How does a small antibody domain hold a surface that is mostly greasy, yet has charged groups set among the greasy ones? That is the problem posed by this cupin type-2 domain-containing protein from Mycolicibacterium moriokaense. The site combines strands and loops. Aliphatic side chains, a tyrosine and several prolines offer broad nonpolar contact, while an arginine and glutamates need partners of suitable polarity or charge. A binder has to cover the first kind of surface without stranding the second.

The binder is a nanobody, a single antibody domain that reaches its target mainly through three loops, CDR1, CDR2 and CDR3. Residues are numbered sequentially along each chain shown, not by an antibody scheme.

Target sequence: MLDTIEAGGQRVVVIQGVRKAGTRAPIHVHEYGGVTCVLSGTMTPYVEGQQPTPYPAGTCYYMAPNTLMAAVNLGPEDVRLTDTFTLPADAPTITVVEPGWADPNPDDGE

Starting nanobody sequence: QVQLVESGGGSVQAGGSLRLSCAASGKTSSIAKYGWFRQAPGKEREGVAALDVGSGTTYYADSVKGRFTVSLDNAKNTVYLQMNSLKPEDTALYYCAAVGLIPYGGRRLVGLLYWGQGTQVTVSA

A model of the two together, with the target as the first chain:
């Protein structure tokens, strides 16, 4: 886990997360974008306007700013991952837009 | 919008075989992925196998590799789990799951996991 301010005032956040097998993230956006890298398992992000693509361990995917997405893990094992964000110092890493969800743990993956 | 019904469970002695079926109905063209999960008494639910509908790519838990095979009959909207060389440790309630694409913002997004009610598999020593 890393959360720091660079000399230019930008915040850099690196979060480790787990998406348990048989679960999904709520529909959300990342206002300033980010990158997810898969450490184990296979993650499939479902992104507005894109074909779903599975990402196995050792691969990364870009999360475009303000784009609706939700990650789903229907594979047989938990997915371990990192999320990396570069954003203004006071900006949130994630904004949940799906009604009825509690505030998600940012470590639960995408 | 999608209903999943499992069948084919039962009792078998160690070393035996069973084939589970999961029939999907409703908006089945929206299904992107199927999964098989299991839960033994007193344990957390665990993943067993999965299949991507478009590519046909399959995934297996290490504990079942080489013994279990997941397959799809797309014409019947039915996913199967062929379980060979069964062990007492495979005893569990087996669930079928699916990921359905749902409209959101005018486009399809994965918003829902669908679950069957489960079928019991019991393996005697």
């Amino acid at each position: 886990m890393l959360d720091t301010i660079e000399a230019g005032g930008q915040r850099v956040v690196v979060i480790q997360g787990v998406r348990k097998a048989g679960t999904r993230a709520p529909i959300h956006v990342h206002e300033y974008g980010g990158v997810t890298c898969v450490l184990s398992g296979t993650m499939t992000p479902y992104v507005e306007g894109q074909q779903p693509t599975p990402y196995p361990a050792g691969t990364c995917y870009y999360m475009a700013p303000n784009t609706l997405m939700a990650a789903v893990n229907l594979g047989p094992e938990d997915v371990r991952l990192t999320d990396t964000f570069t954003l203004p110092a006071d900006a949130p890493t994630i904004t949940v837009v799906e009604p009825g969800w509690a505030d998600p743990n940012p470590d639960d993956g995408e | 919008q999608v209903q999943l019904v499992e069948s084919g469970g039962g009792s078998v002695q160690a070393g035996g075989s069973l084939r589970l079926s999961c029939a999907a109905s409703g908006k089945t063209s929206s299904i992107a992925k199927y999964g098989w999960f299991r839960q033994a008494p007193g344990k957390e639910r665990e993943g067993v196998a999965a299949l991507d509908v478009g590519s046909g790519t399959t995934y297996y838990a290490d504990s079942v590799k080489g013994r279990f095979t997941v397959s799809l009959d797309n014409a019947k909207n039915t996913v199967y789990l062929q379980m060979n060389s069964l062990k007492p440790e495979d005893t569990a309630l087996y669930y079928c799951a699916a990921v359905g694409l749902i409209p959101y913002g005018g486009r399809r997004l994965v918003g829902l996991l669908y679950w069957g009610q489960g079928t019991q598999v019991t393996v005697s020593a």

The structures are computed, and each change in binding is a model's judgement of the predicted interface, not a laboratory result. Whether any of these sequences really binds is unknown.

Where does the starting nanobody touch the target? In the predicted complex, CDR3 does most of the work. Its V99 lies against the target's Y46, V72 and L74, its Y104 against I27, L68 and V97, and its L113 against T23 and L74. The binder's R107 sits by the target's E48. From CDR1, K33 rests on L74, and the framework residues F37 and W115 cover the strand around G22. Each variant below is compared with the parent sequence, meaning the best one so far.

## A98Y, early in CDR3

What happens if a small residue at the edge of the contact becomes a large aromatic one? The binder's A98 makes only slight contact with the target's L74, and A98Y puts a tyrosine there.

The result is a predicted loss, so the parent sequence stays as it is. The model finds no reliable placement for Y98, so there are no new contacts to read. Crowding is a reasonable inference, since tyrosine is far bulkier than alanine.

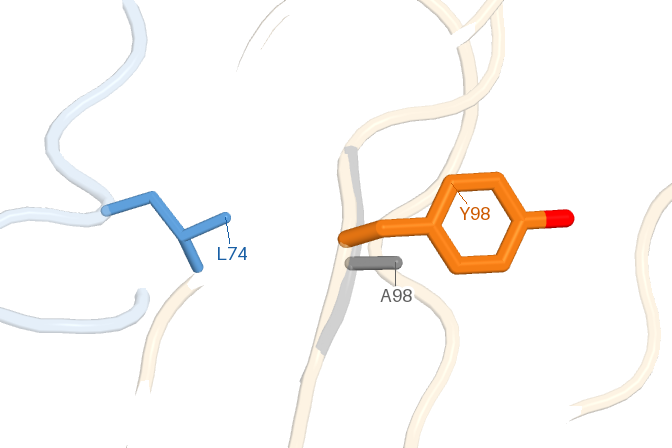
The mutation A98Y in close-up, with the old side chain gray, the new one orange and the target's L74 blue. These views use one predicted model apiece and draw its polar contacts as dashes; the discussion ignores those that don't recur across predictions.

## K33F/Y104K, in CDR1 and CDR3

Can an aromatic ring and a positive charge be moved around the interface? K33F replaces the lysine resting on the target's L74 with phenylalanine. Y104K replaces the tyrosine lying against I27, L68 and V97 with lysine.

The predicted effect is negative, and neither mutation is kept. Neither new side chain is placed with confidence. A lysine at 104 brings charge to a largely nonpolar pocket, which may hurt, but the two mutations arrive together and their shares can't be separated.

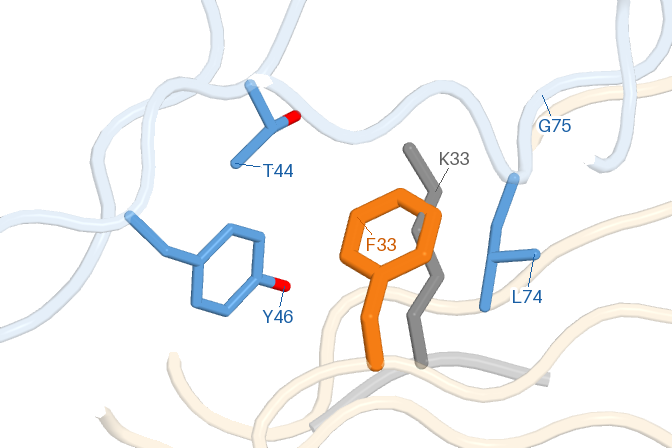
The mutation K33F in close-up, with the target's T44, Y46, L74 and G75.

## G111L, late in CDR3

Is there room for a side chain where the loop has none? The binder's G111 only grazes the target's R24, and G111L adds a branched aliphatic group.

For this variant the model gives a predicted loss, and glycine remains. L111 has no dependable position in the computed complex. The likely problem is size: even a nonpolar side chain may be too much for this spot.

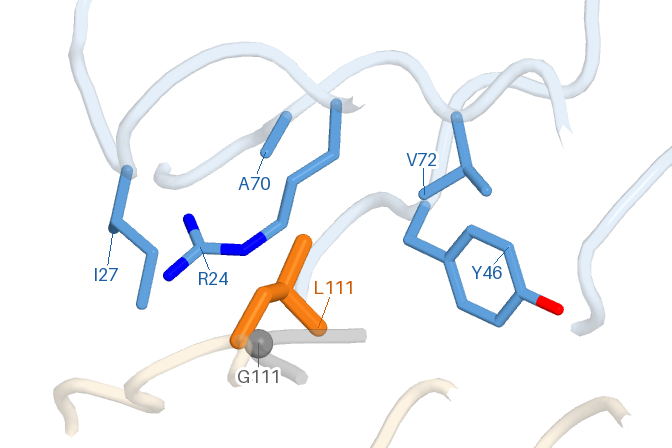
The mutation G111L in close-up, with the target's R24, I27, Y46, A70 and V72.

## K33L, in CDR1

If K33 mainly touches a leucine, would a leucine of its own serve better? K33L tests that on its own, exchanging a long charged chain for a shorter nonpolar one beside the target's L74.

It doesn't help: the outcome is a predicted loss, and the parent sequence keeps K33. The contact with L74 can't be confirmed, because the model isn't sure where L33 lies. Matching grease with grease is evidently not enough here. Leucine's shorter reach is one possible reason.

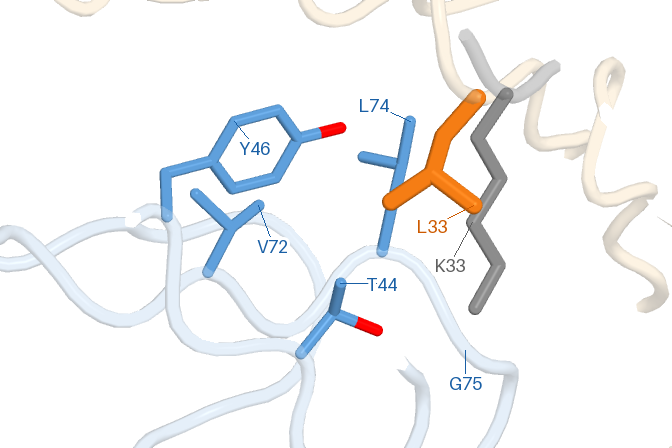
The mutation K33L in close-up, with the target's T44, Y46, V72, L74 and G75.

## K33R/L113D, in CDR1 and CDR3

What if position 33 keeps its positive charge while a nonpolar CDR3 residue becomes acidic? K33R alters the residue on the target's L74. L113D alters a leucine that lies against T23 and that same L74.

The predicted effect is negative, so both original residues stay. The model commits to no position for either R33 or D113. Aspartate's charge is a poor match for the nonpolar L74, which may contribute, though this pair can't show which mutation matters more.

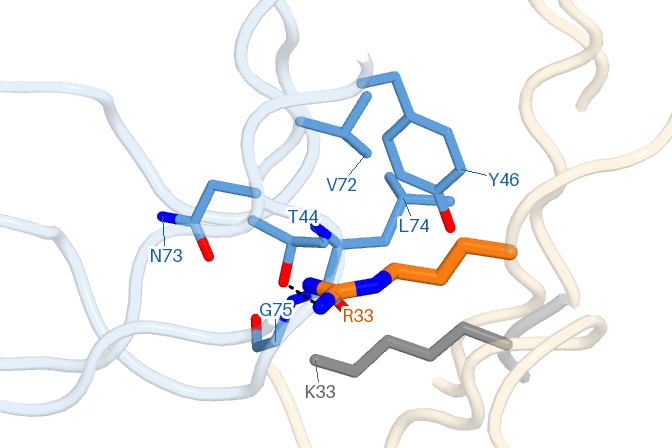
The mutation K33R in close-up, with the target's T44, Y46, V72, N73, L74 and G75.

## G35R/V110W, in CDR1 and CDR3

Can two much larger side chains find extra surface to grip? The binder's G35 lightly brushes the target's L74, and G35R makes it an arginine. V110 lies against Y46, and V110W makes it a tryptophan.

This brings a large predicted loss, and the parent sequence is unchanged. The computed complex is too uncertain to assign contacts to R35 or W110. Both mutations add considerable bulk, so crowding is plausible, but neither can be blamed alone.

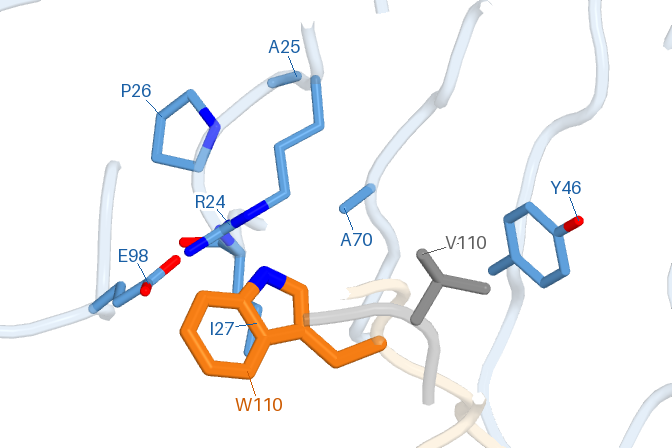
The mutation V110W in close-up, with the variant laid onto the earlier design's pose and the target's R24, A25, P26, I27, Y46, A70 and E98 shown.

## A32Y/Y104F, in CDR1 and CDR3

Could CDR1 take on more of the surface while CDR3 gives up a hydroxyl? The binder's A32 just reaches the target's Y46, and A32Y enlarges it to tyrosine. Y104F keeps the ring that lies against I27, L68 and V97 but removes its polar end.

Here the model reports a predicted gain, and both mutations pass into the parent sequence. Y32 now covers the target's P52, while F104 keeps all three of its predecessor's contacts. One less welcome change is that the binder's D62 comes near the target's E77, which has the same charge. The larger residue at 32 plausibly adds nonpolar contact, but the pair doesn't reveal how the benefit is divided.

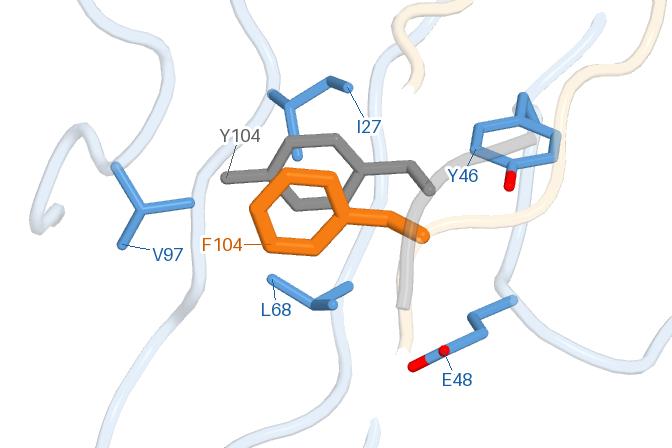
The mutation Y104F in close-up, with the target's I27, Y46, E48, L68 and V97.

## Y32A/K33I, side by side in CDR1

Does CDR1 still work with two smaller, nonpolar neighbours? Y32A removes the ring covering the target's P52. K33I swaps the lysine on L74 for a branched aliphatic residue.

The predicted loss is large, and the parent sequence retains Y32 and K33. Neither A32 nor I33 has a trustworthy position. Alanine is too small to cover what tyrosine covers, which may be part of the cost; the share due to K33I is unknown.

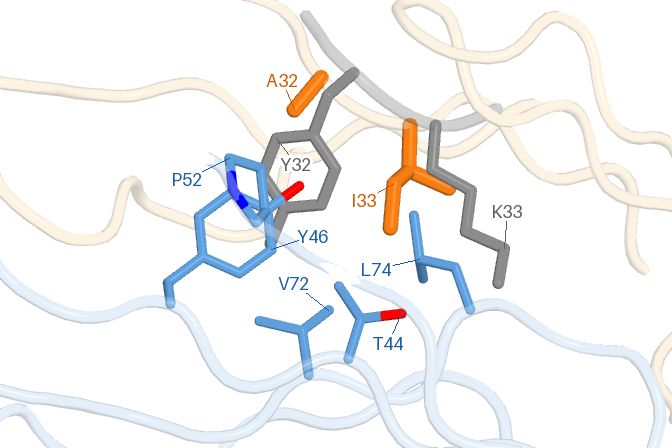
The mutations Y32A and K33I in close-up, with the target's T44, Y46, P52, V72 and L74.

## Y34F, in CDR1

Does the hydroxyl of Y34 matter? This tyrosine has only marginal contact with the target's L74, and Y34F removes the hydroxyl while keeping the ring.

There is no clear predicted change, so the mutation isn't adopted. F34 touches L74 as lightly as Y34 does. That fits a residue at the edge of the interface, where losing one polar group costs little.

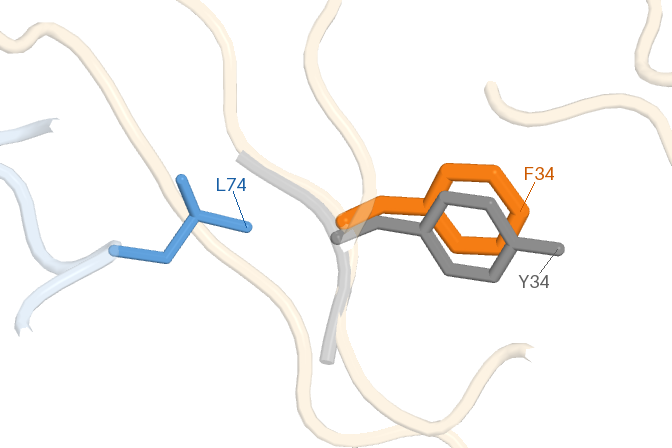
The mutation Y34F in close-up, with the target's L74.

## Y32A/Y34F, in CDR1

What if that same Y34F is joined by the loss of the ring at 32? Y32A takes away the residue on the target's P52, and Y34F again trims the one beside L74.

Now there is a predicted loss, and the parent sequence keeps both tyrosines. A32 contacts Y46 instead of P52, F34 still only skims L74, and the binder's K33 gains a hydrogen bond to the target's T44. Since Y34F alone is neutral in the same parent, the loss probably comes from Y32A, whose small side chain gives up the cover over P52. The new hydrogen bond doesn't make up for it.

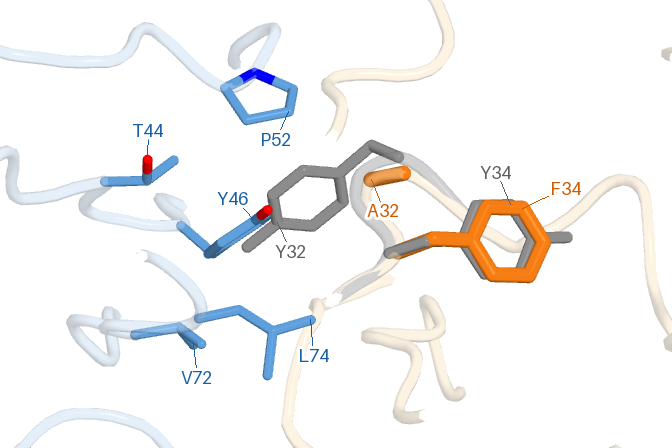
The mutations Y32A and Y34F in close-up, with the target's T44, Y46, P52, V72 and L74.

## R108G, in the middle of CDR3

Is a second arginine useful next to R107? The binder's R108 has no steady contact with the target, even though the acidic E48 is nearby. R108G removes its side chain altogether.

The predicted effect is positive, and G108 joins the parent sequence. The backbone at G108 now makes a hydrogen bond to the target's E48, and the neighbouring R107 also lies against L68. Losing a bulky side chain probably lets the loop settle closer.

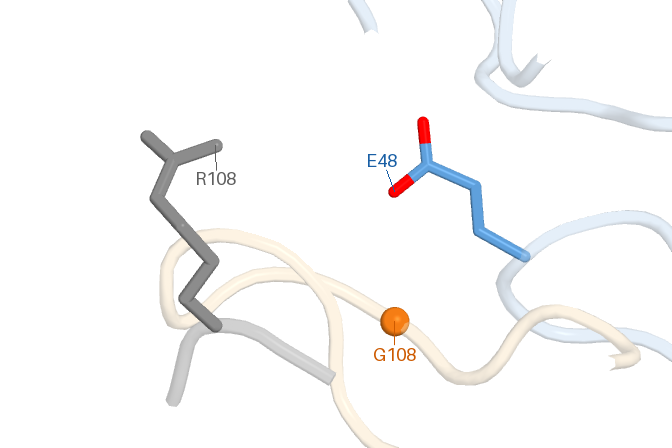
The mutation R108G in close-up, with the old binder laid onto the new pose and the target's E48 shown.

## G100A/L113I, in CDR3

Can two modest changes in shape improve the fit of CDR3? G100A adds a single methyl group at a position without steady target contact. L113I exchanges one aliphatic residue for another of the same size, where the leucine touches the target's T23 and L74.

Together they give a predicted gain, and both are carried forward. A100 still has no steady contact, but I113 reaches R24 and V72 as well as T23 and L74. The differently branched side chain may suit this nonpolar patch better, although a contribution from G100A can't be excluded.

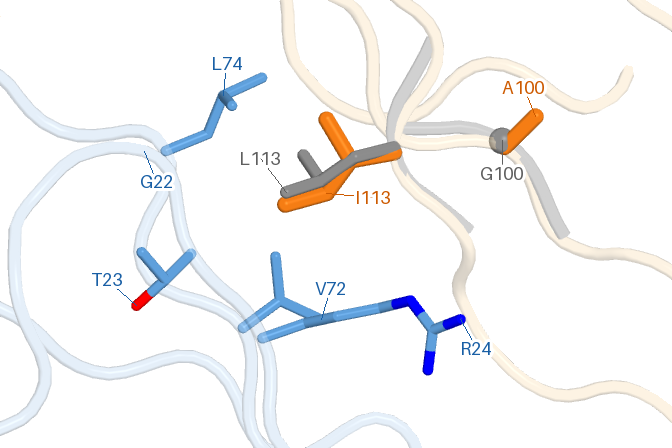
The mutations L113I and G100A in close-up, with the target's G22, T23, R24, V72 and L74.

## G111Y, late in CDR3

Could an aromatic ring at 111 make use of the target's Y46? In the current parent sequence, G111 lightly touches R24, Y46 and V72, and G111Y places a tyrosine among them.

A large predicted loss follows, and G111 stays. Y111 can't be located with any confidence. The ring is probably too big for a place where the loop already runs close to the target.

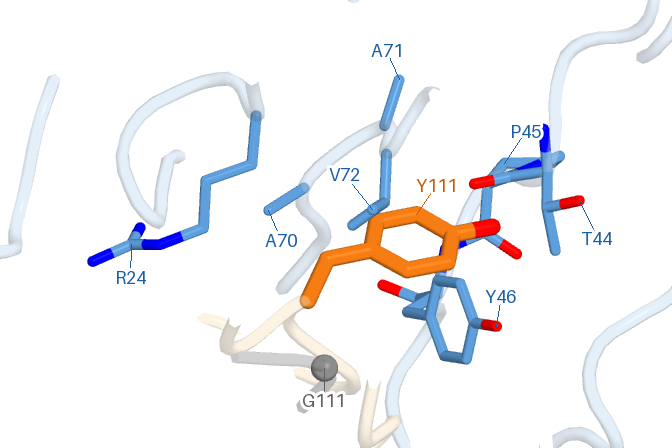
The mutation G111Y in close-up, with the variant laid onto the earlier design's pose and the target's R24, T44, P45, Y46, A70, A71 and V72 shown.

## V99Y, early in CDR3

Would a bigger residue do more at the centre of the contact? The binder's V99 lies against the target's Y46, V72 and L74, and V99Y replaces this compact side chain with tyrosine.

The model predicts a large loss, leaving V99 in place. With Y99 the computed complex is no longer dependable. Valine already touches three residues, so the extra bulk most likely has nowhere to go.

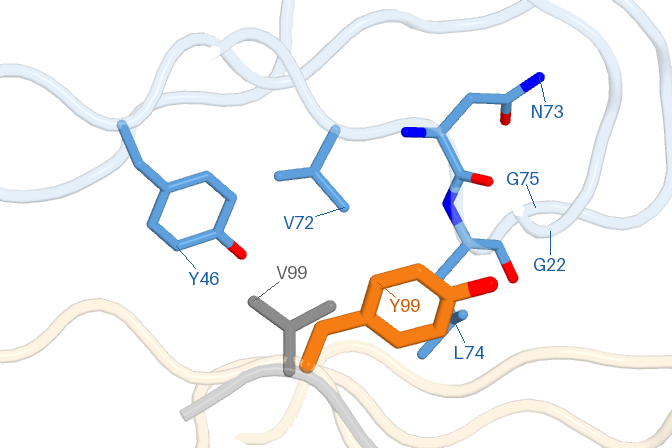
The mutation V99Y in close-up, with the variant laid onto the earlier design's pose and the target's G22, Y46, V72, N73, L74 and G75 shown.

## K33M/L112N, in CDR1 and CDR3

What if position 33 loses its charge but keeps its length, while position 112 becomes polar? K33M alters the residue on the target's L74. L112N replaces a leucine lying against the target's R24 with asparagine.

This variant shows a predicted gain, and both mutations enter the parent sequence. M33 stays on L74, and N112 makes a hydrogen bond to R24, while the binder's L101 gives up its contact with P52. A polar partner for R24 and a long, uncharged one for L74 both make chemical sense, but the gain belongs to the pair.

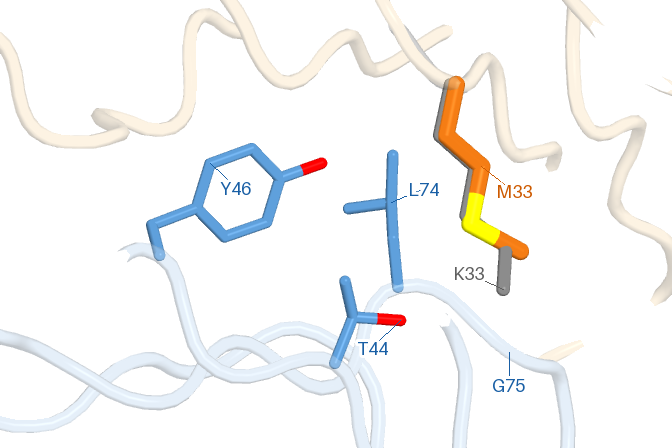
The mutation K33M in close-up, with the target's T44, Y46, L74 and G75.

## Y32M/Y34A, in CDR1

Does CDR1 need its aromatic rings? Y32 lies against the target's Y46 and P52 and makes a hydrogen bond to Q51, while Y34 is only marginally in contact with L74. Y32M/Y34A removes both rings.

The prediction hardly moves, and the parent sequence is left alone. M32 keeps the contacts with Y46 and P52 but not the hydrogen bond to Q51, and A34 stays at the margin of L74. Side-chain size at 32 therefore seems to matter more than aromaticity.

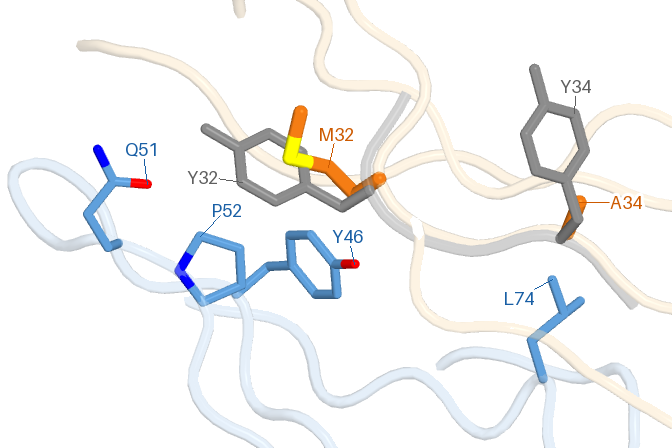
The mutations Y32M and Y34A in close-up, with the target's Y46, Q51, P52 and L74.

## L101P/V110F, in CDR3

Can a larger residue at 110 stand in for a smaller one at 101? L101P alters a leucine on the target's Y46, and V110F enlarges a valine that lies against I27.

No clear predicted change results, so neither mutation is kept. P101 has no steady contact, whereas F110 spreads over I27, Y46, E48, L68 and M69. Elsewhere, Y32 loses its hydrogen bond to Q51, Y59 its contact with T42, and R107 its hydrogen bond to the backbone of N66. These gains and losses may roughly cancel.

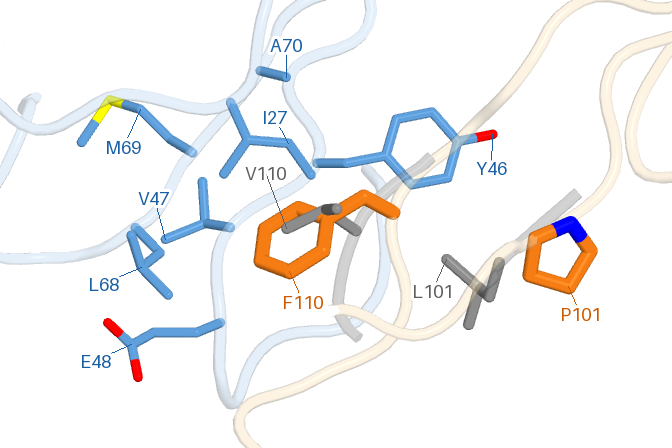
The mutations V110F and L101P in close-up, with the target's I27, Y46, V47, E48, L68, M69 and A70.

## G111K, late in CDR3

Would a long, flexible, charged chain fare differently at 111? G111 makes slight contact with the target's R24 and Y46, and G111K gives it a lysine.

The predicted loss is large, and glycine is retained. Yet K111 has plenty of contacts: hydrogen bonds to the backbone of T44 and P45, and packing against P45, Y46, P52 and V72. L109 also gains a backbone hydrogen bond to Y46, and V110 moves onto Y46. In exchange, Y32 loses both Y46 and Q51, and V99 loses Y46. The new side chain probably displaces better-placed neighbours.

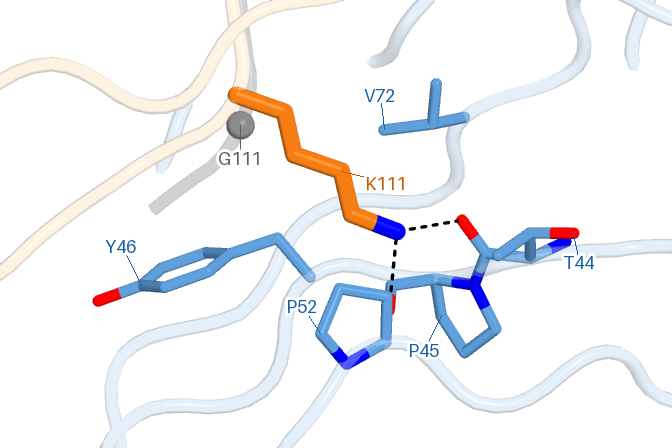
The mutation G111K in close-up, with the target's T44, P45, Y46, P52 and V72.

## The resulting sequence

Which sequence stands at the end? It is the parent sequence that includes K33M/L112N, and it carries A32Y, K33M, G100A, Y104F, R108G, L112N and L113I relative to the start. Its predicted gain over the starting nanobody is large, and the model is confident of the interface.

Final nanobody sequence: QVQLVESGGGSVQAGGSLRLSCAASGKTSSIYMYGWFRQAPGKEREGVAALDVGSGTTYYADSVKGRFTVSLDNAKNTVYLQMNSLKPEDTALYYCAAVALIPFGGRGLVGNIYWGQGTQVTVSA

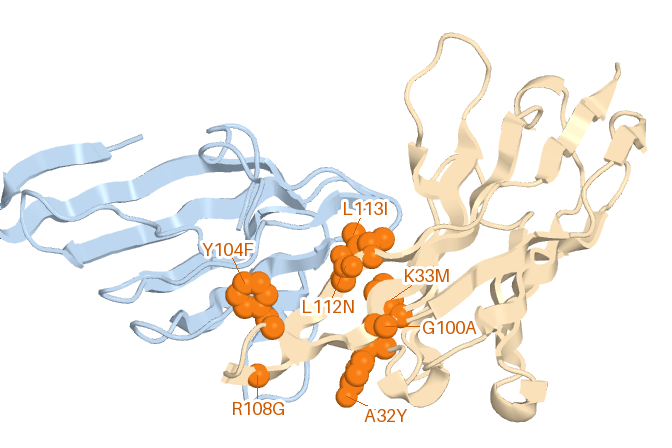
The whole final complex, with the target pale blue, the binder pale orange and the side chains that differ from the start as orange spheres.

## What does this target want from a binder?

The predictions favor a compact, nonpolar core. V99 serves the target's Y46, V72 and L74, and tyrosine there is costly. I113 covers T23, R24, V72 and L74; aspartate at that position appears only in a losing pair. An aromatic residue at 104 suits I27, L68 and V97, and the final F104 also reaches E98 and P99. Lysine at 104 belongs to a losing pair as well.

Around that core, position 32 favors a side chain large enough to cover Y46 and P52. Tyrosine and methionine both manage it, while alanine probably doesn't. Position 33, facing L74, appears to prefer a long, unbranched chain: leucine loses on its own, and methionine is part of a gain, though its own share is unknown. Position 34 is tolerant.

The polar groups need matching too. The final R107 forms a salt bridge with E48, and N112 offers R24 a hydrogen bond, though R107 was never varied and N112 was never tested alone. Glycine at 108 is favored over arginine.

Above all, the predictions advise against filling every small position. Tyrosine loses at 98, and leucine, tyrosine and lysine all lose at 111, the last despite its many contacts. On this surface, a new contact is worth having only if the existing ones survive it.